Biochemist: The site on this DUF4258 domain-containing protein from Geodermatophilaceae mixes greasy side chains, acids and a basic loop. How does a nanobody cover all that without stranding a charge?

The target is: MRIEILATARKHGVADDDILHALRNAVVDYPHQGDHELTMAVGPARNGVTMVEVGYLTSEDGLLVVIHAMRARRKYREGG

The starting nanobody is: QWQLVESGGGLVQAGGSLRLSCTASGFTGRILAMGWYRQTAGNEREWVAFIRRSGITSYADSVKGRFTISRDNAKNTVYLQMNSLKPEDTAVYYCATLELDRGELYLYWGQGTPVTVSS

Predicted starting complex, target first:
Amino acid sequence: MRIEILATARKHGVADDDILHALRNAVVDYPHQGDHELTMAVGPARNGVTMVEVGYLTSEDGLLVVIHAMRARRKYREGG
Amino acid sequence: QWQLVESGGGLVQAGGSLRLSCTASGFTGRILAMGWYRQTAGNEREWVAFIRRSGITSYADSVKGRFTISRDNAKNTVYLQMNSLKPEDTAVYYCATLELDRGELYLYWGQGTPVTVSS
Repeated sequence: MRIEILATARKHGVADDDILHALRNAVVDYPHQGDHELTMAVGPARNGVTMVEVGYLTSEDGLLVVIHAMRARRKYREGG
Repeated sequence: QWQLVESGGGLVQAGGSLRLSCTASGFTGRILAMGWYRQTAGNEREWVAFIRRSGITSYADSVKGRFTISRDNAKNTVYLQMNSLKPEDTAVYYCATLELDRGELYLYWGQGTPVTVSS
């Protein structure tokens, strides 16, 4: 898997190794709501606790170009 | 209203096995994946395993080869088969669901089921 991480992906302070860990261990992926060429993936950071949301484009030669990465906010709902 | 109903926790000797189950109901959005977190005393919850709607699985390194997650799509139920249990697997295990609702992704946790592995 070939991955290039752009400066825009680093603006929220997620380390490159955490971005890569999240992609390798993603637990979901889905197309971005506003731009369906953008794939969103969510997976764990290296600590196993923090989930990272990663947005990437796939070039025609199969390179993943990461343009977004952010620690995912946990939304906790109790009771039902 | 949404529910996550967990079962299967308990006390087991090291080397033993347990099978956890969790049934999801009442979600208005699309459930993309279900899985398990665990929490030991004094620590944050950490992921254990997830299974997507497609059947694709993901495991934390600490449980690979020992735990197996599986899904019954007809019942919105997931199972965690835990084999070769070690004392360090002692934790409260939380069922977790990732739901896509109106373009936003939500993580839900159940109330947890305690697992104790004695030496």

Structural biologist: Every structure and outcome we discuss is computed, not measured. Numbering is sequential along each chain, and mutations are always in the binder. Initially, its Trp47 and Phe50 cover target Val27 and Met51, while CDR3 reaches target Lys75 and Arg77.

Biochemist: How do serine 58 to glycine and tyrosine 108 to phenylalanine affect recognition?

Structural biologist: Predicted recognition suffers badly. Ser58 in CDR2 hydrogen-bonds to the backbone of target Ala26, and Tyr108 in CDR3 to target Arg77. Both hydroxyls disappear and no reliable pose emerges, though neither mutation can be blamed alone.

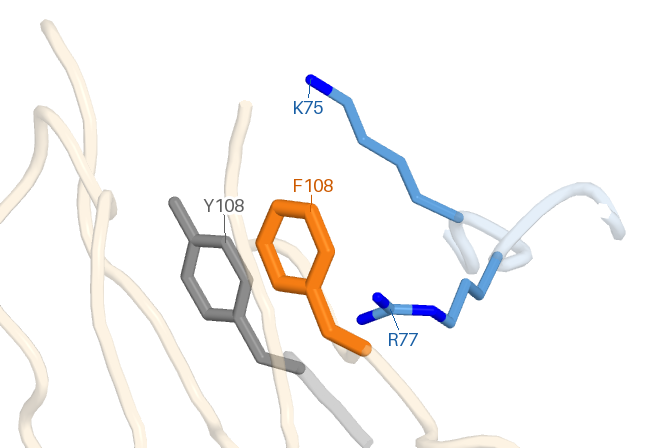
Tyrosine 108 to phenylalanine, with the old side chain gray, the new one orange, and target Lys75 and Arg77 blue. Each close-up shows one of several predicted models, with close polar atoms joined by dashes; the description keeps to bonds found in a majority of the models.

Biochemist: How would tyrosine 108 to serine change the interaction?

Structural biologist: It is predicted to strengthen it, making this the running best. Ser108 gives up the bond to target Arg77 and only grazes target Lys75. However, binder Trp2 now rests against that lysine, binder Glu99 salt-bridges it, and binder Tyr37 bonds to target Val49's backbone. Removing the ring may let these residues settle in.

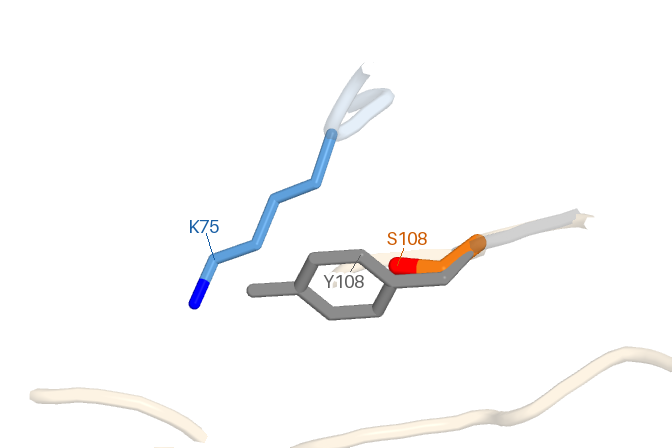
Tyrosine 108 to serine near target Lys75, with the old binder overlaid on the new pose.

Biochemist: Evaluate leucine 105 to valine, tyrosine 106 to aspartate and serine 108 to tyrosine.

Structural biologist: This candidate is expected to underperform the running best. Position 105 trades target Val42, Glu53, Ala72 and a backbone bond with Arg73 for target Tyr30. Asp106 pairs with target Arg73 and Lys75, and Tyr108 touches that lysine, but binder Trp2, Glu99 and Asp101 lose it. The new contacts seem to displace better ones.

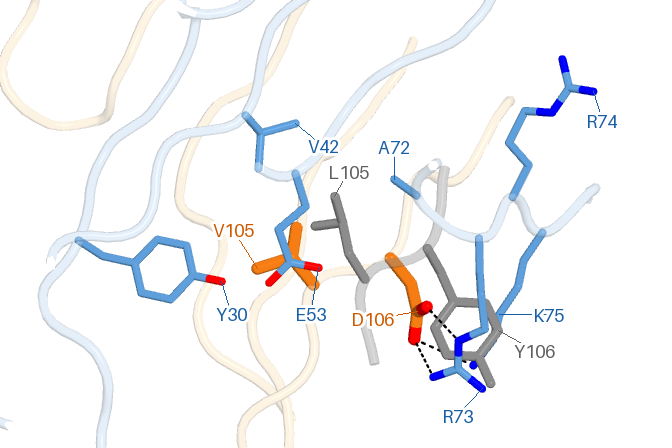
Leucine 105 to valine and tyrosine 106 to aspartate, with target Tyr30, Val42, Arg73 and Lys75.

Biochemist: Would I regret ordering glutamate 104 to aspartate?

Structural biologist: Probably; predicted binding gets much worse. The shorter CDR3 acid keeps its salt bridge to target Arg73 but stops lying against it, and binder Leu105 loses target Glu53 and Ala72. Reach apparently matters beyond charge.

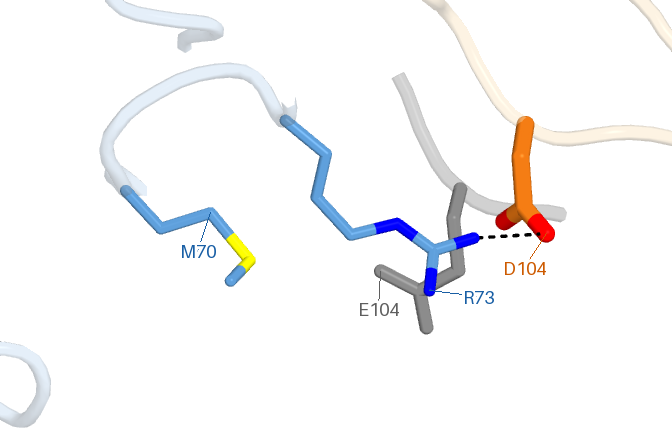
Glutamate 104 to aspartate, with target Met70 and Arg73.

Biochemist: Would you keep or drop serine 58 to aspartate?

Structural biologist: Drop it; modelled binding suffers greatly. Ser58 sits against target Val27, and aspartate yields no dependable pose. A carboxylate may be unwelcome beside that greasy residue and the target's acidic Asp29.

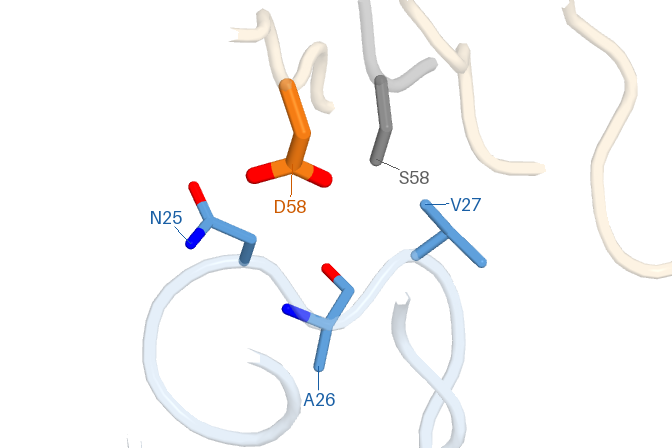
Serine 58 to aspartate, with target Asn25, Ala26 and Val27.

Biochemist: What does phenylalanine 50 to aspartate do to recognition?

Structural biologist: It suffers severely in the prediction, with no convincing complex. The CDR2 ring covers target Val27 and Met51. Aspartate would presumably remove that cover and bury a charge without a partner.

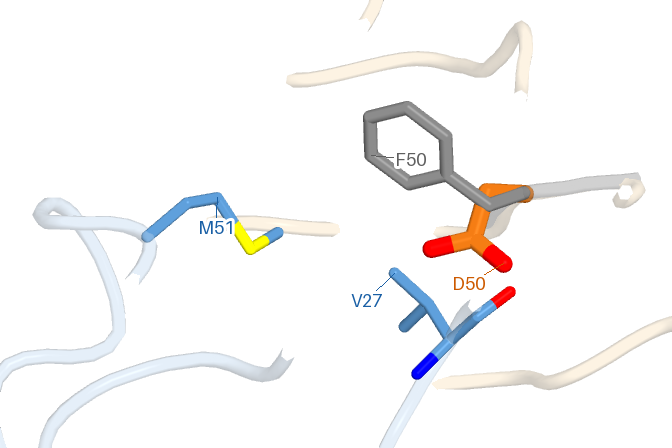
Phenylalanine 50 to aspartate, overlaid on the earlier pose, with target Val27 and Met51.

Biochemist: How would alanine 33 to lysine, arginine 52 to lysine and leucine 105 to isoleucine change things?

Structural biologist: They would greatly weaken the modelled interaction, leaving its geometry uncertain. Beforehand, Ala33 in CDR1 brushes target Val27 and Val28, Arg52 contacts both and pairs with target Asp29, and Leu105 meets target Val42. Lysine may crowd position 33, but the three effects are inseparable.

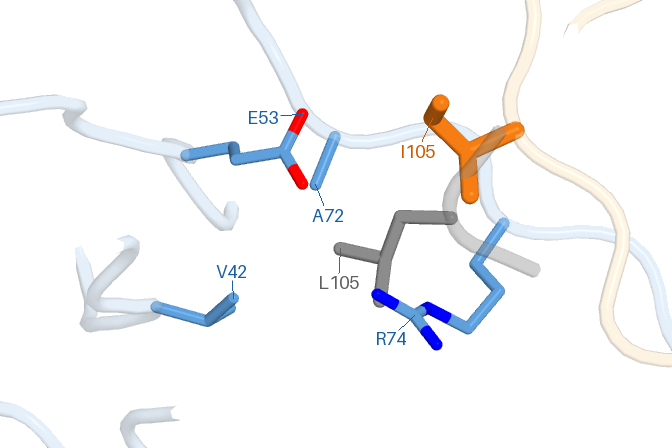
Leucine 105 to isoleucine, with target Val42, Glu53, Ala72 and Arg74.

Biochemist: How do arginine 52 to methionine and leucine 98 to isoleucine compare with the running best?

Structural biologist: They are predicted to fall far short. Met52 still touches the target but loses the salt bridge to its Asp29 and the bond to its Val27 backbone. In CDR3, position 98 moves from target Val42 and Met51 to Val27 and Val28. The pose shifts, and binder Tyr37 loses target Val49 and Met51.

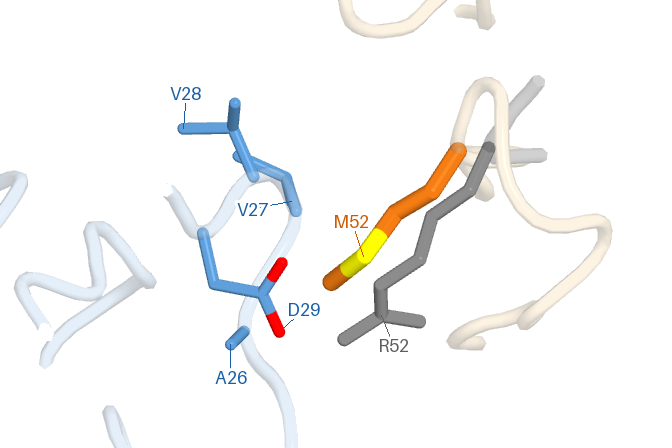
Arginine 52 to methionine near target Ala26 through Asp29, with the old binder overlaid on the new pose.

Biochemist: Would I regret ordering arginine 52 to glutamine with leucine 105 to valine?

Structural biologist: No, predicted binding improves, and both carry forward. Gln52 loses the salt bridge to target Asp29 but retains the backbone bond and both valine contacts. Val105 exchanges target Ala72 for Tyr30, this time keeping target Val42, Glu53 and the Arg73 backbone bond. Preserving those hydrogen bonds may help, though neither mutation earns sole credit.

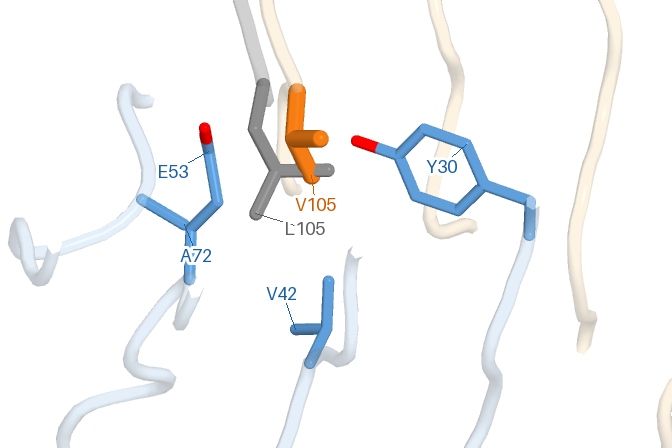
Leucine 105 to valine, with target Tyr30, Val42, Glu53 and Ala72.

Biochemist: Keep or drop leucine 107 to aspartate?

Structural biologist: Drop it; computed binding falls sharply, with no trustworthy pose. Leu107 pairs its backbone with target Arg73 and Lys75 and leans on target Arg74. An acid might seem suited to this basic loop, but leucine's bulk probably helps seat CDR3.

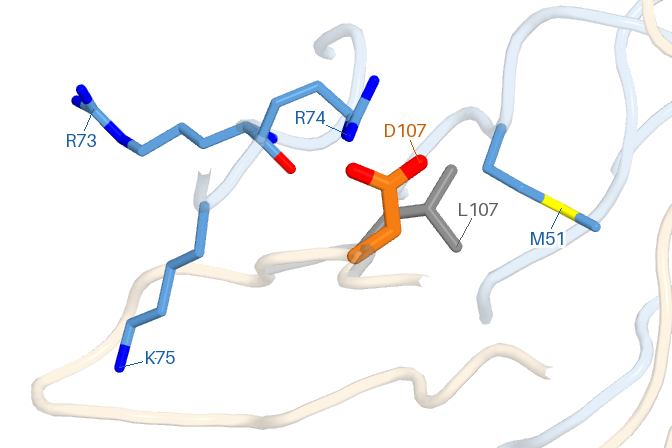
Leucine 107 to aspartate, overlaid on the earlier pose, with target Met51 and Arg73 through Lys75.

Biochemist: How is recognition affected by isoleucine 56 to arginine, serine 58 to lysine and leucine 100 to lysine?

Structural biologist: Predicted recognition improves, giving a new running best. Position 56 in CDR2, previously without a steady contact, salt-bridges target Asp29. Lys58 lies against target Asn25 and Val27, giving up serine's backbone bond, and Lys100 leaves target Tyr30 to pair with target Glu53. Matching both acids plausibly outweighs the losses, which include binder Gln52's bond to the target backbone.

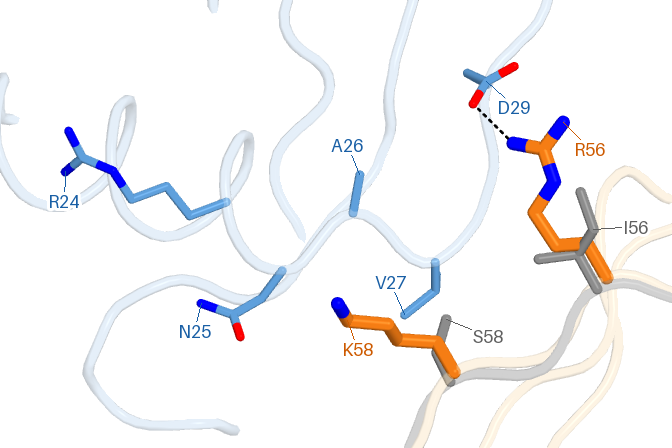
Serine 58 to lysine and isoleucine 56 to arginine, with target Asn25, Val27 and Asp29.

Biochemist: How would glutamine 52 to arginine with serine 108 to tyrosine alter the interaction?

Structural biologist: They are expected to weaken it. Arg52 gains target Asp29 as binder Arg56 loses it. Likewise, Tyr108 settles on target Lys75 as binder Trp2 and Glu99 let go. Despite new framework contacts with the basic loop, this looks like competition for occupied partners.

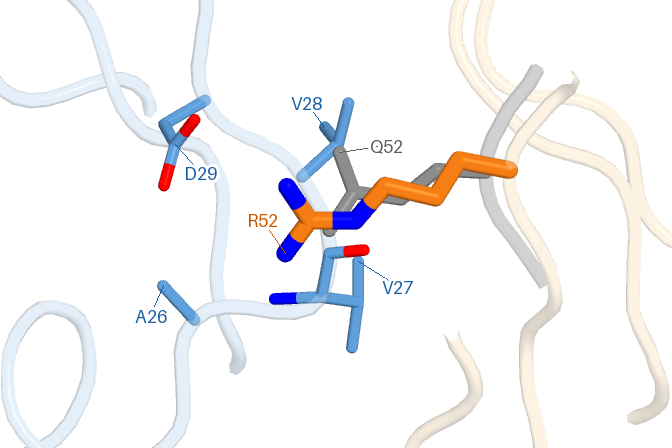
Glutamine 52 to arginine, with target Ala26 through Asp29.

Biochemist: Evaluate leucine 98 to serine against the running best.

Structural biologist: It is predicted to underperform by a wide margin. Leucine spans target Val42 and Met51, whereas serine scarcely reaches the valine, probably leaving a hollow in the hydrophobic interface.

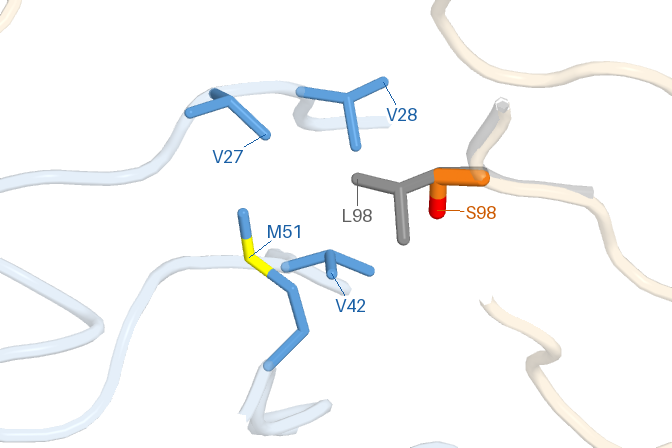
Leucine 98 to serine, with target Val27, Val28, Val42 and Met51.

Biochemist: Is leucine 98 to lysine an order I'd regret?

Structural biologist: Probably; computed binding is far worse, with no credible placement. Lysine has length, but would presumably push a charge against target Val42 and Met51.

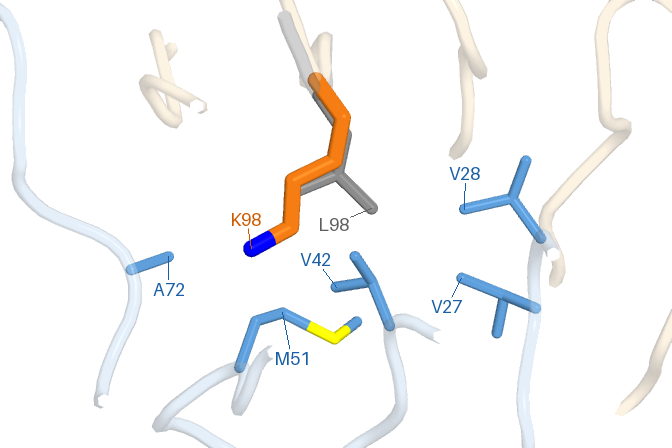
Leucine 98 to lysine, overlaid on the earlier pose, with target Val42, Met51 and Ala72.

Biochemist: Would you keep arginine 56 to lysine, leucine 98 to valine and glutamate 99 to valine?

Structural biologist: Drop that candidate; predicted binding suffers heavily. Lys56 preserves the bridge to target Asp29, but Val98 keeps target Val42 without Met51, and Val99 loses the packing and salt bridge with target Lys75. The valines are the likelier culprits, though neither is isolated.

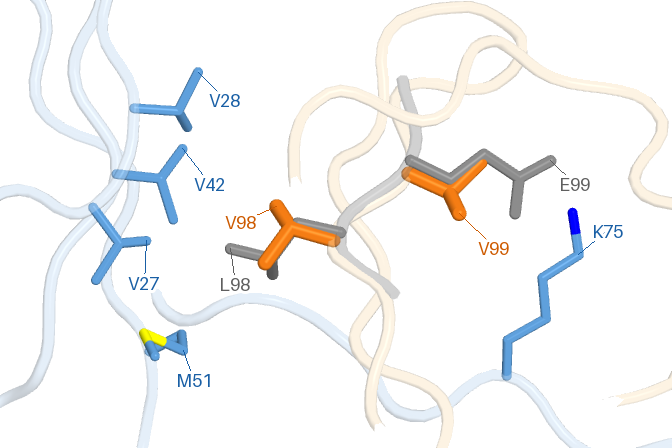
Leucine 98 to valine and glutamate 99 to valine, with target Val42, Met51 and Lys75.

Biochemist: What happens to recognition with leucine 32 to arginine, leucine 98 to isoleucine and leucine 107 to phenylalanine?

Structural biologist: Modelled recognition drops steeply. Arg32 in CDR1 keeps target Tyr30 but loses Val28, which binder Ile98 adds to its contacts. Phe107 meets target Met51 and abandons Arg74 and Lys75, while the framework loses several contacts. Disrupted pairing with the basic loop may contribute.

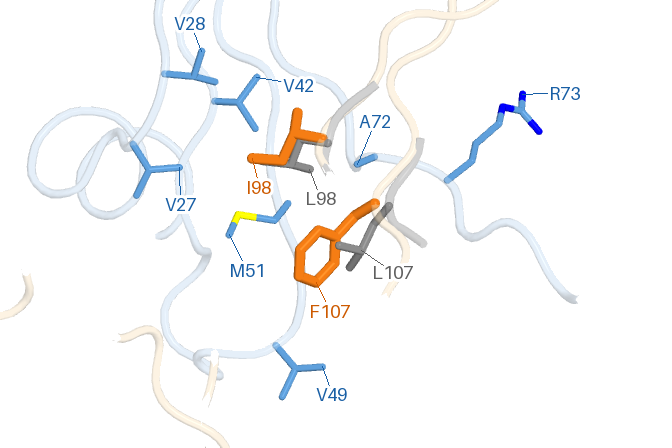
Leucine 107 to phenylalanine and leucine 98 to isoleucine, with target Val28, Val42, Met51 and Arg73.

Biochemist: How would glutamine 52 to tyrosine change the interaction?

Structural biologist: It would weaken it greatly, by prediction. Tyrosine keeps target Val28 and bonds to target Asp29's backbone, but loses target Val27. That modest exchange doesn't readily explain so large a drop.

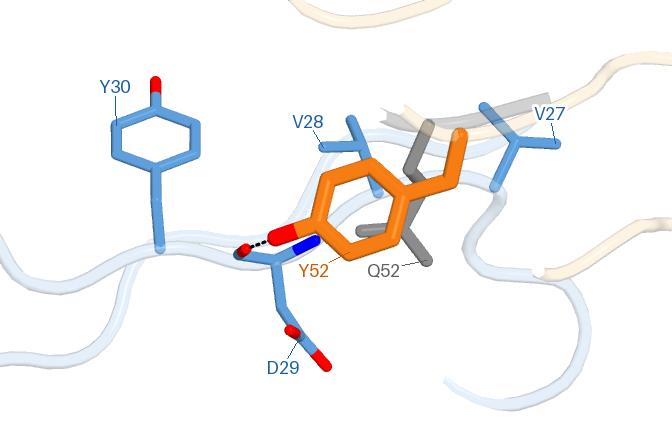
Glutamine 52 to tyrosine, with target Val27 through Tyr30.

Biochemist: Evaluate lysine 58 to glutamate with leucine 107 to glutamate.

Structural biologist: This candidate is expected to trail the running best badly. Glu58 loses target Asn25, and Glu107 retains its backbone pairing but loses target Arg74. Framework contacts with target Val49 and Met51 also vanish. As with aspartate, acids appear ill-suited to these positions.

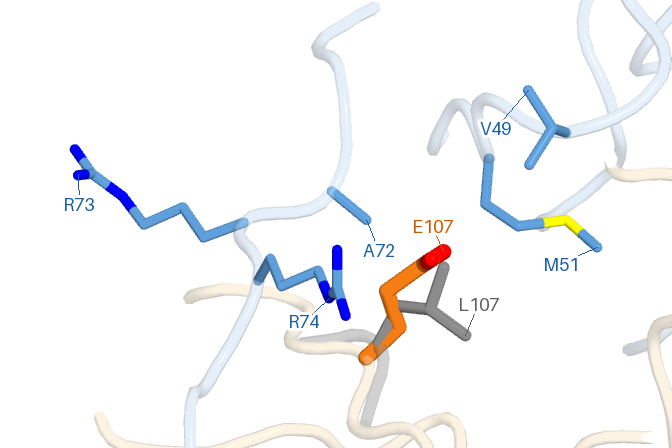
Leucine 107 to glutamate, with target Val49, Met51, Arg73 and Arg74.

Biochemist: Which candidate is best overall?

Structural biologist: The one carrying Gln52, Arg56, Lys58, Lys100, Val105 and Ser108. Its interface is confidently modelled, and it is predicted to be far better than the start.

Its sequence is: QWQLVESGGGLVQAGGSLRLSCTASGFTGRILAMGWYRQTAGNEREWVAFIQRSGRTKYADSVKGRFTISRDNAKNTVYLQMNSLKPEDTAVYYCATLEKDRGEVYLSWGQGTPVTVSS

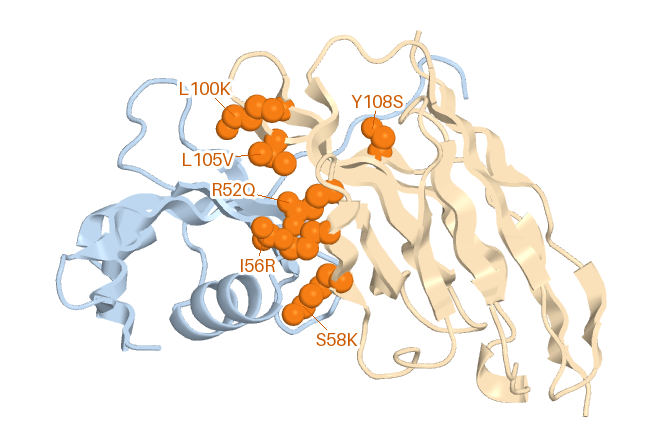
The final complex, with the target pale blue, the binder pale orange and side chains differing from the start as orange spheres.

Biochemist: So what does this target want from a binder?

Structural biologist: The predictions favor a hydrophobic centre, with binder Trp47, Phe50 and Leu98 covering target Val27, Val42 and Met51. Alongside it, aliphatic binder residues at 105 and 107 pair their backbones with the target's basic loop. Around the edge they favor complementary charges: binder Arg56 and Lys100 for target Asp29 and Glu53, binder Glu99 and Asp101 for target Lys75, and glutamate's full length at binder 104 against target Arg73. Glutamine at binder 52, lysine at 58 and a small serine at 108 suit that arrangement.

In the binder, they disfavor acids at 50, 58 and 107, a shorter or charged residue at 98, tyrosine at 52, and new contacts that take a partner from a neighbour.